# Editing a nanobody against a C-type lysozyme inhibitor domain

The target is a C-type lysozyme inhibitor domain-containing protein from Nitratireductor.

Target sequence: MRRFFSILSIALVAATGARAAMLEIDLPFADAVETKAASYTCPHQSFDVTYYNAGENALAVLAFEDRSVVMVNVLSASGAKYAGGTLVWWTKGDRGDLYDVSQGDDADPVSCTVRE

Starting nanobody, numbered sequentially along the chain: QVQLVESGGALVQPGGSLRLSCAASGFTISYFHMRWYRQAPGKEREWVAGIWGYNGSTSYEDSVEGRFTISRDDARNTVYLQMNSLKPEDTAVYYCTKDVGGPSIPSEPDYWGQGTQVTVSS

A model of the two together, with the target as the first chain:
């Protein structure tokens, strides 16, 4: 029997009115999903990122104060680039740059660093 | 069991070149971030270069970009670091690591090799 990991449910936090949903994706050619979590500090906010690797597939889930955004790894010349909604999350070493393309192509990113 | 074995470290003169190897076993290197770190005497480990996932995207620390090239041979499950135009500042123990993705956190990679010593004499 193959070992497989269920997609991690967002835990229900004991806050009135808060809801969590589970998304389960069956990837028939991936043998296992490995995950890693990191917290980032930025000038005006902090957020958590959970990274998932499942064979050829890579995701980043950015958890902000008021929402979560699921992002898919896309091709980049350098670093690891993830895209979802209007956001681009581009990591290199212990840095990450958060772009919001709805602000225009020339808008400066928010530059973040991993918090140990 | 995951295992990473670095080799190829040597004593070289400034301006010289070396090629490091990292032989991996227990996992498929193309599914993960494979990275090189280095640690100079009395300093913390620092990220040097990475090769990402199935598409093989690369990234480099600014001080080595243009001089170092990370690559891999998926058939041999081996990662390489070609180091050119070596400087005394490149003297360090070089470590290969396996990671899922995201940041290069010195304490996060569970799978470090034992390292290979590179010495650039001046």

All structures and outcomes here are computed predictions, not laboratory measurements.

## Mutant 1: position 55

The nanobody's Asn55 rests against target Leu75, and the edit is asparagine 55 to phenylalanine. The prediction is that this weakens binding, so the starting design remains the current lead. The mutant cannot be placed reliably on the target, leaving the cause open.

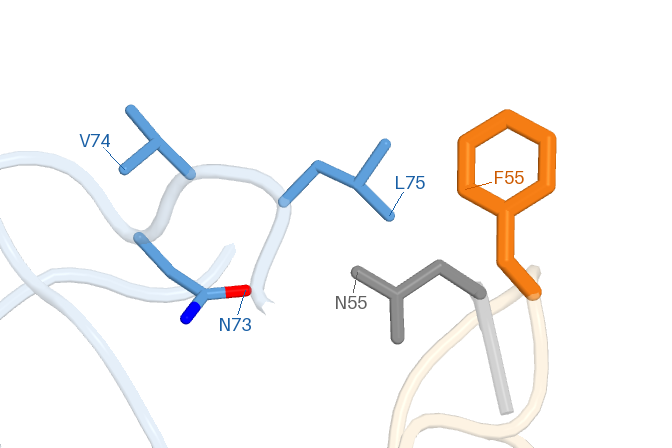
Asparagine 55 to phenylalanine is overlaid on the earlier pose near target Asn73 and Leu75, with the old side chain gray, the new one orange and target residues blue. In every panel, a dashed line is a polar contact in that particular model; a bond that most other predictions lack is treated as absent in the text.

## Mutant 2: positions 57 and 101

The edits are serine 57 to glutamine and glycine 101 to tryptophan. Ser57 hydrogen-bonds to the backbone of target Ser76, while Gly101 grazes target Lys36 and Tyr51. Compared with the current lead, the pair is predicted to reduce affinity. The new contacts are uncertain, though either larger side chain could crowd the interface.

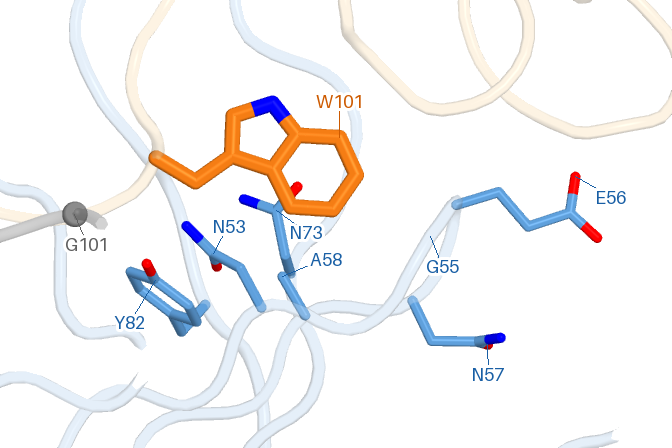
Glycine 101 to tryptophan appears with target Asn53, Glu56 and Tyr82.

## Mutant 3: position 59

Serine 59 to arginine replaces a residue that brushes target Ser78 and Gly79. The modelled result is a looser binder with no dependable placement. Long, charged arginine may be hard to accommodate beside this target loop.

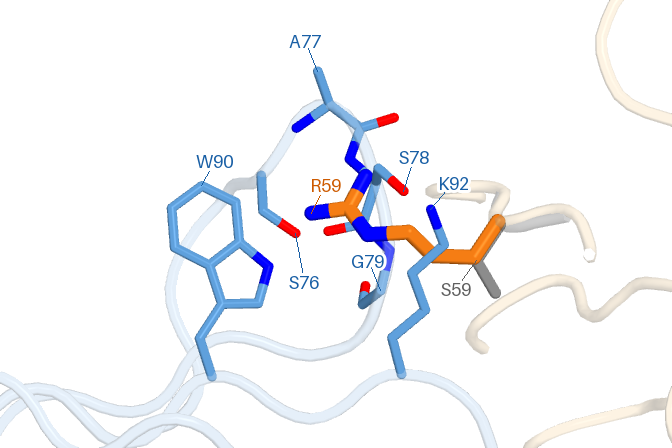
Serine 59 to arginine is overlaid on the earlier pose near target Ser78 and Gly79.

## Mutant 4: positions 31, 57 and 99

This mutant combines tyrosine 31 to leucine, serine 57 to alanine and aspartate 99 to glutamate. Tyr31 touches target Gly55, and its backbone hydrogen-bonds to target Asn53. Ser57 bonds to target Ser76, and Asp99 forms a salt bridge with target Lys36.

With these edits made, the current lead is expected to remain the better binder. Glutamate keeps the charge but lengthens its reach, which might matter, but the structure is too uncertain to say.

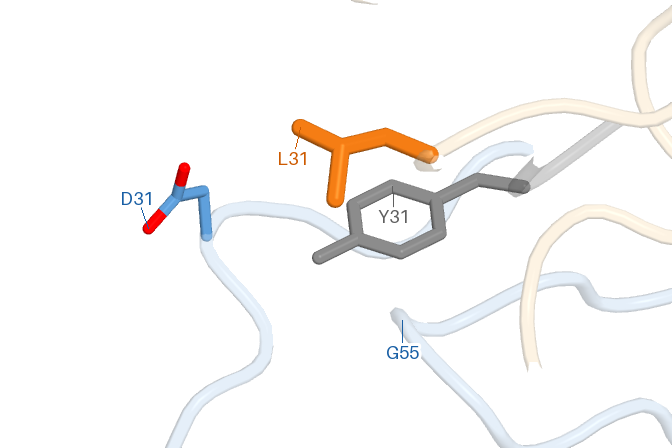
Tyrosine 31 to leucine appears with target Asp31 and Gly55.

## Mutant 5: positions 52, 99 and 109

The edits are tryptophan 52 to leucine, aspartate 99 to glutamine and proline 109 to aspartate. Trp52 lies against target Ala58 and Asn73, and Asp99 pairs with target Lys36, which Pro109 skims. Predicted binding weakens, and no clear arrangement emerges. Losing the charge at 99 is one possible cause.

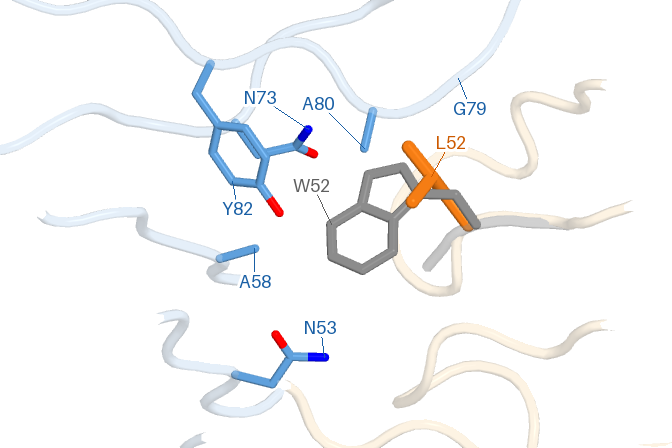
Tryptophan 52 to leucine is overlaid on the earlier pose near target Ala58 and Asn73.

## Mutant 6: position 52

Tryptophan 52 to asparagine swaps the large ring beside target Ala58 and Asn73 for a small amide. This is predicted to lower affinity. The new geometry is unresolved, but with its present neighbours, position 52 may depend on the ring's broad surface.

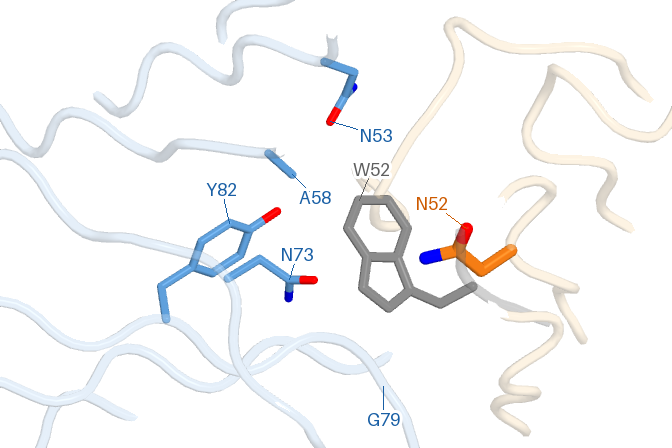
Tryptophan 52 to asparagine appears with target Ala58, Asn73 and Gly79.

## Mutant 7: positions 59, 100 and 104

Serine 59 to proline comes with valine 100 to alanine and serine 104 to glycine. Ser59 sits by target Gly79, Val100 nestles among target Glu34, Thr35, Lys36, Tyr51 and Asn53, and Ser104 shares a backbone hydrogen bond with target Gly93.

The trio likely makes a looser binder, according to a prediction that leaves its placement unsettled. Alanine may underfill valine's space, while proline and glycine could alter the loops' shapes.

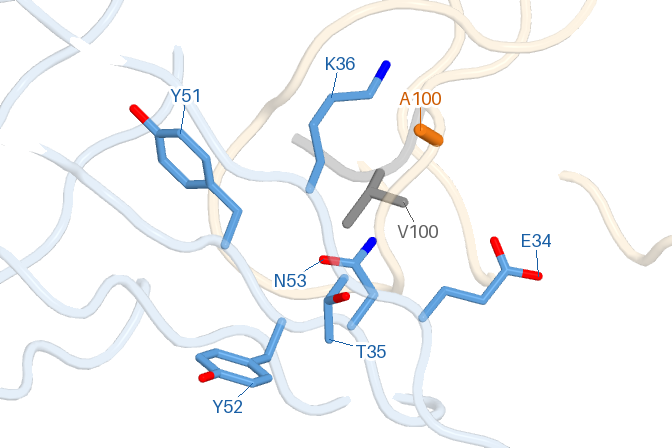
Valine 100 to alanine is overlaid on the earlier pose near target Glu34, Lys36 and Tyr51.

## Mutant 8: positions 52, 57 and 101

The edits are tryptophan 52 to leucine, serine 57 to histidine and glycine 101 to phenylalanine. The old residues respectively meet target Ala58 and Asn73, bond to target Ser76, and graze target Lys36 and Tyr51. The current lead is expected to bind better than this mutant. Without a trustworthy structure, no single edit can be blamed.

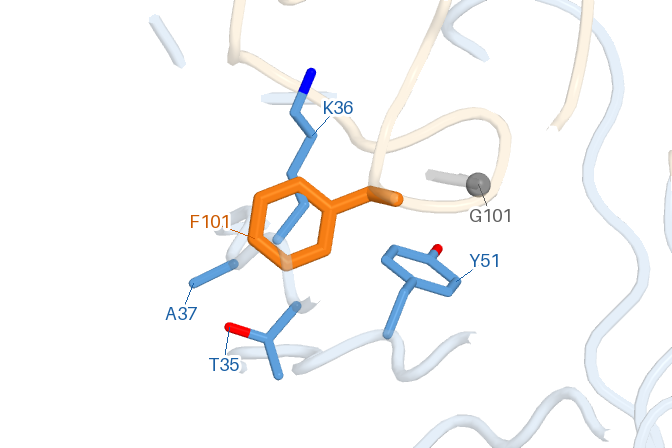
Glycine 101 to phenylalanine is overlaid on the earlier pose near target Lys36 and Tyr51.

## Mutant 9: positions 59, 102 and 103

Serine 59 to tyrosine joins glycine 102 to methionine and proline 103 to serine. Ser59 brushes target Gly79, Gly102 skims target Tyr40, Tyr51 and Gly93, and Pro103 rests on target Ala38 and Val114.

The computed outcome is weaker binding, with contacts unresolved. Flexible glycine next to rigid proline may support a turn that the replacements disturb.

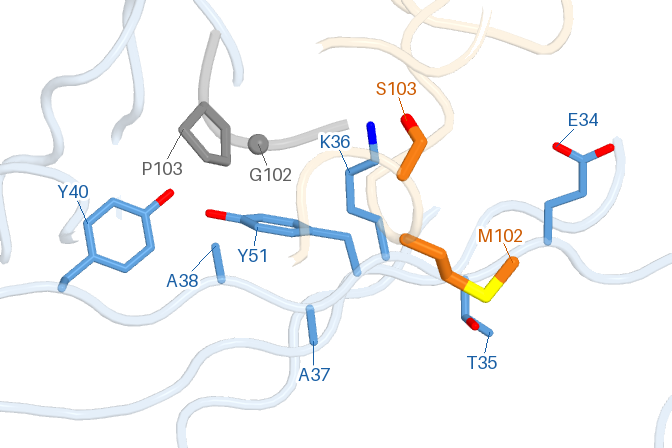
Glycine 102 to methionine and proline 103 to serine are overlaid on the earlier pose near target Ala38, Tyr40 and Tyr51.

## Mutant 10: position 57

Serine 57 to alanine changes the residue bonded to the backbone of target Ser76. It is predicted to reduce affinity. Although the mutant's placement is unreliable, alanine lacks only serine's hydroxyl, which suggests that this group matters.

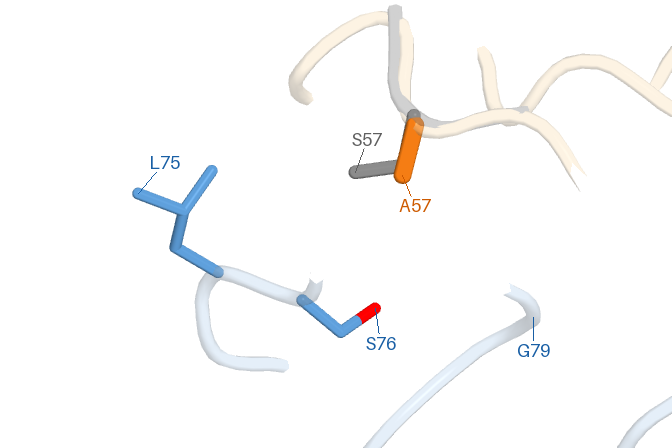
Serine 57 to alanine is overlaid on the earlier pose near target Ser76 and Gly79.

## Mutant 11: positions 32, 55 and 109

The edits are phenylalanine 32 to glutamate, asparagine 55 to valine and proline 109 to aspartate. The old residues touch target Glu34, Leu75 and, faintly, Lys36, respectively. The mutant is modelled as a looser binder, without a settled orientation. Repulsion between the new Glu32 and target Glu34 could contribute.

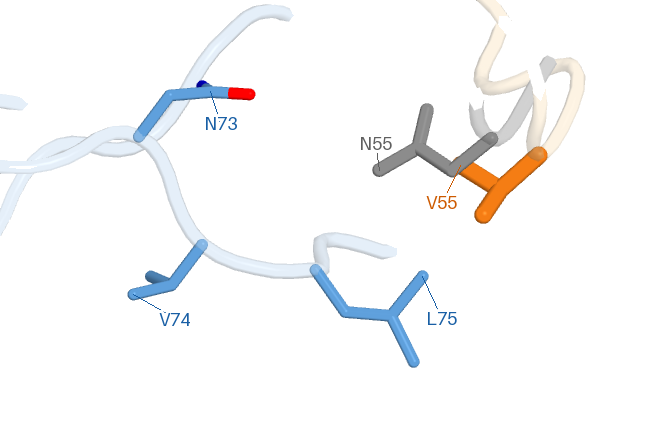
Asparagine 55 to valine appears with target Asn73, Val74 and Leu75.

## Mutant 12: positions 57, 103 and 105

Serine 57 to arginine accompanies proline 103 to alanine and isoleucine 105 to leucine. Ser57 bonds to target Ser76, while Pro103 and Ile105 both lean on target Val114. If these edits go ahead, the current lead is predicted to stay the better binder. The contacts are unclear, but either the hydrogen bond or the nonpolar fit could suffer.

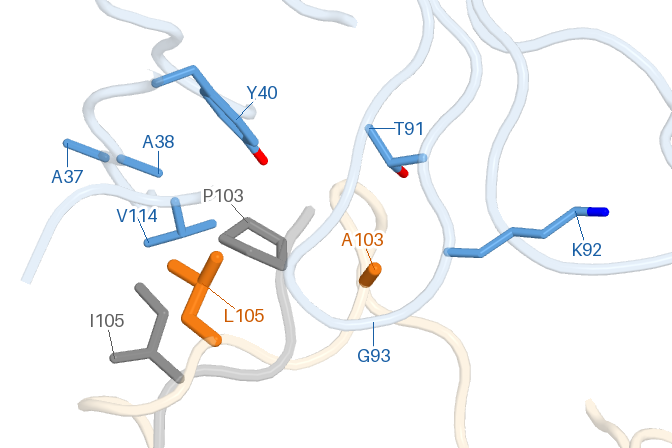
Proline 103 to alanine and isoleucine 105 to leucine appear with target Ala38 and Val114.

## Mutant 13: positions 32, 33 and 55

The edits are phenylalanine 32 to tyrosine, histidine 33 to phenylalanine and asparagine 55 to phenylalanine. Phe32 lies against target Glu34, His33 just reaches target Ala80, and Asn55 touches target Leu75. The prediction is stronger binding, and all three edits enter the current lead.

Tyr32 keeps its contact with target Glu34 and adds a hydrogen bond, a natural role for a hydroxyl beside a carboxylate. Phe33 settles onto target Ala80, Phe55 meets target Leu75, and Ile105 gains contact with target Asp94. Since Phe55 alone fares worse, the benefit probably involves position 32, position 33 or the combination.

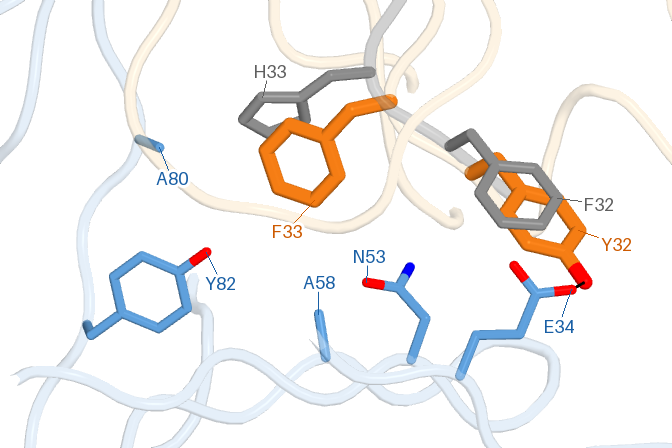
Phenylalanine 32 to tyrosine and histidine 33 to phenylalanine appear with target Glu34 and Ala80.

## Mutant 14: positions 102 and 103

Glycine 102 to valine is paired with proline 103 to tyrosine. Gly102 skims target Tyr40 and Tyr51, and Pro103 sits on target Ala38 and Val114. Compared with the new lead, predicted affinity falls sharply. No reliable complex emerges but, as with mutant 9, the loop may not tolerate losing its compact glycine and proline.

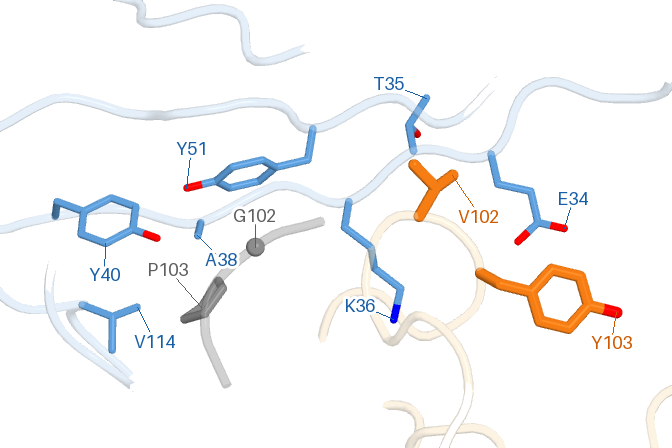
Glycine 102 to valine and proline 103 to tyrosine are overlaid on the earlier pose near target Tyr40, Tyr51 and Val114.

## Mutant 15: positions 108 and 110

The edits are glutamate 108 to threonine and aspartate 110 to glutamate. Both old residues engage target Lys36, Glu108 through a backbone hydrogen bond and Asp110 through a salt bridge. The pair is predicted to make a tighter binder, and both edits carry forward.

Thr108 keeps the backbone bond and also presses against the lysine. However, Glu110 loses the salt bridge, and Val100 loses contact with target Thr35 and Tyr51. Threonine's closer fit may help, but the contacts do not fully explain the gain.

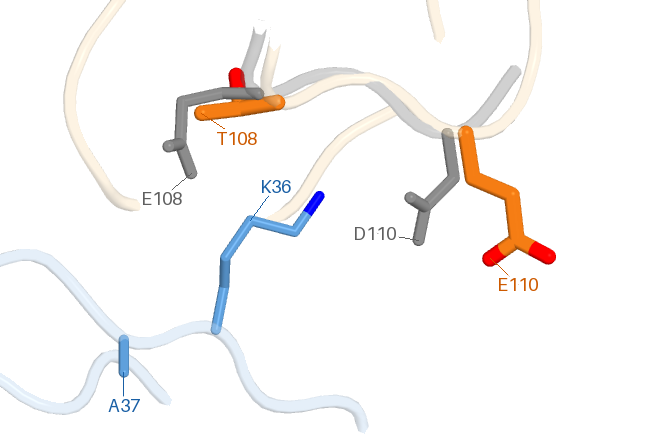
Glutamate 108 to threonine and aspartate 110 to glutamate appear with target Lys36 and Ala37.

## Mutant 16: position 52

Tryptophan 52 to asparagine is tried in the current lead, where the ring rests on target Gly79 and Ala80. With this edit, the lead is expected to be outperformed as a binder, so the mutant takes its place.

Asn52 hydrogen-bonds to the backbone of target Gly79, and the binder's Ser57 gains a bond to that backbone too. A smaller side chain may let these polar groups approach. The same edit loses in mutant 6, so its value appears to depend on the edits adopted since.

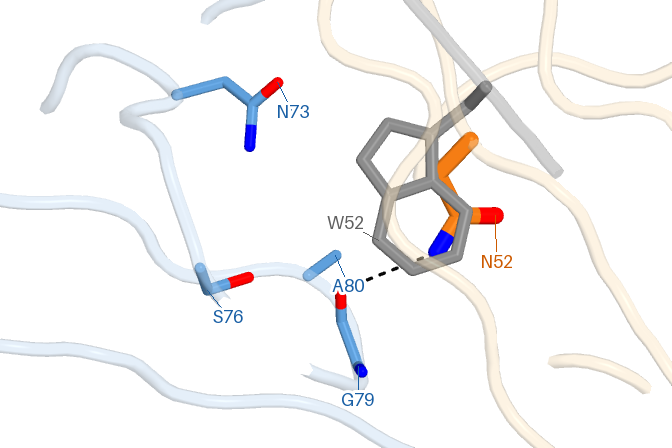
Tryptophan 52 to asparagine appears with target Ser76, Gly79 and Ala80.

## Mutant 17: positions 54 and 102

Tyrosine 54 to histidine comes with glycine 102 to lysine. Tyr54 lies against target Glu56, and Gly102 grazes target Tyr40 and Tyr51. Predicted binding is far weaker, with no dependable structure. Lysine may lack room at 102, though the ring swap at 54 could also be costly.

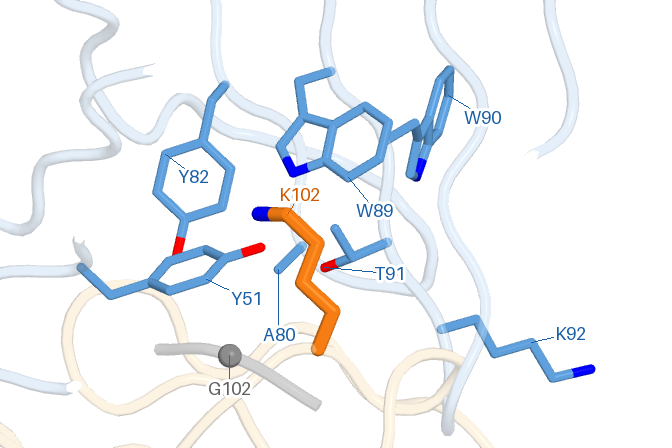
Glycine 102 to lysine is overlaid on the earlier pose near target Tyr51, Tyr82 and Lys92.

## Mutant 18: positions 59, 103 and 110

The edits are serine 59 to glycine, proline 103 to valine and glutamate 110 to aspartate. Ser59 now hydrogen-bonds to the backbone of target Gly79, Pro103 rests on target Ala38 and Val114, and Glu110 brushes target Lys36. Together, the edits are predicted to reduce affinity greatly.

Val103 keeps proline's contacts and adds target Lys36 and Tyr51, and Asp110 restores the salt bridge, but Gly59 loses its hydrogen bond. That loss, or the loss of proline's rigidity, may outweigh the added contacts.

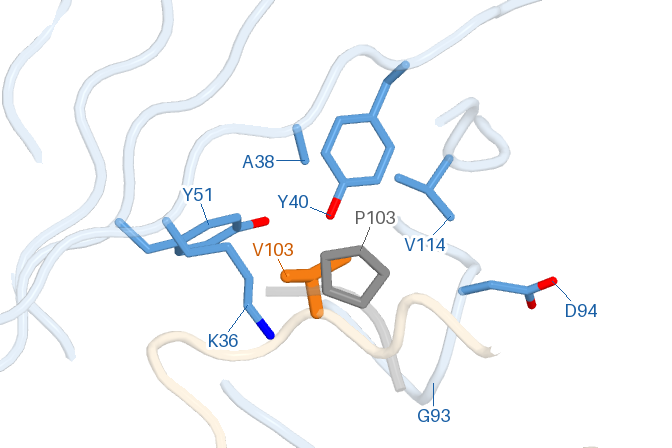
Proline 103 to valine appears with target Lys36, Ala38, Tyr51 and Val114.

## What this target wants

The best design is mutant 16, predicted to bind far better than the start. It carries Tyr32, Phe33, Asn52, Phe55, Thr108 and Glu110.

Final sequence: QVQLVESGGALVQPGGSLRLSCAASGFTISYYFMRWYRQAPGKEREWVAGINGYFGSTSYEDSVEGRFTISRDDARNTVYLQMNSLKPEDTAVYYCTKDVGGPSIPSTPEYWGQGTQVTVSS

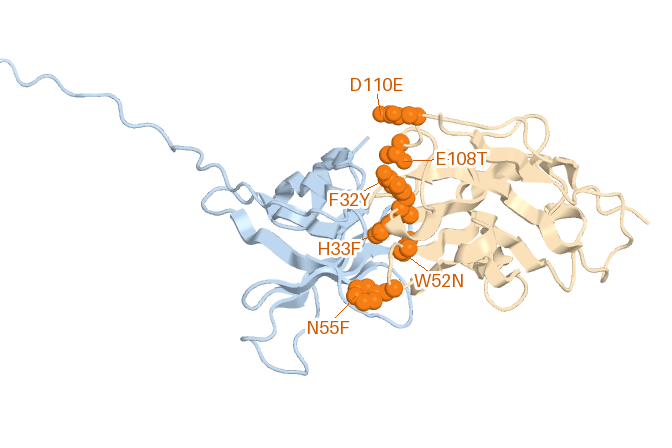
The final complex shows the target in pale blue and the binder in pale orange, with side chains that differ from the start as orange spheres.

The predictions favor small hydrogen-bonding residues around the backbone of target Gly79. The binder's Asn52, Ser57 and Ser59 reach it with their side chains, and Thr58 with its backbone. Aromatic rings cover the surrounding surface: Phe33 on target Ala80, Phe55 along target Asn73 to Leu75, and Tyr31 and Tyr54 by target Glu56. Asn52 and Phe55 are favored only alongside other edits.

The target's charges call for matching partners. Target Glu34 takes the binder's Tyr32 and Lys98, target Lys36 takes Asp99 and the backbone of Thr108, and target Lys92 takes framework Glu65. Nonpolar side chains complete the fit, with Val100 between target Glu34, Lys36 and Asn53, and Pro103 and Ile105 on target Val114.

The predictions disfavor replacing the binder's Ser57 or Ser59, each of which is tested alone. On the less direct evidence of combined edits, they also argue against enlarging Gly101 or Gly102, replacing Asp99 or Pro103, and putting a negative charge at position 32.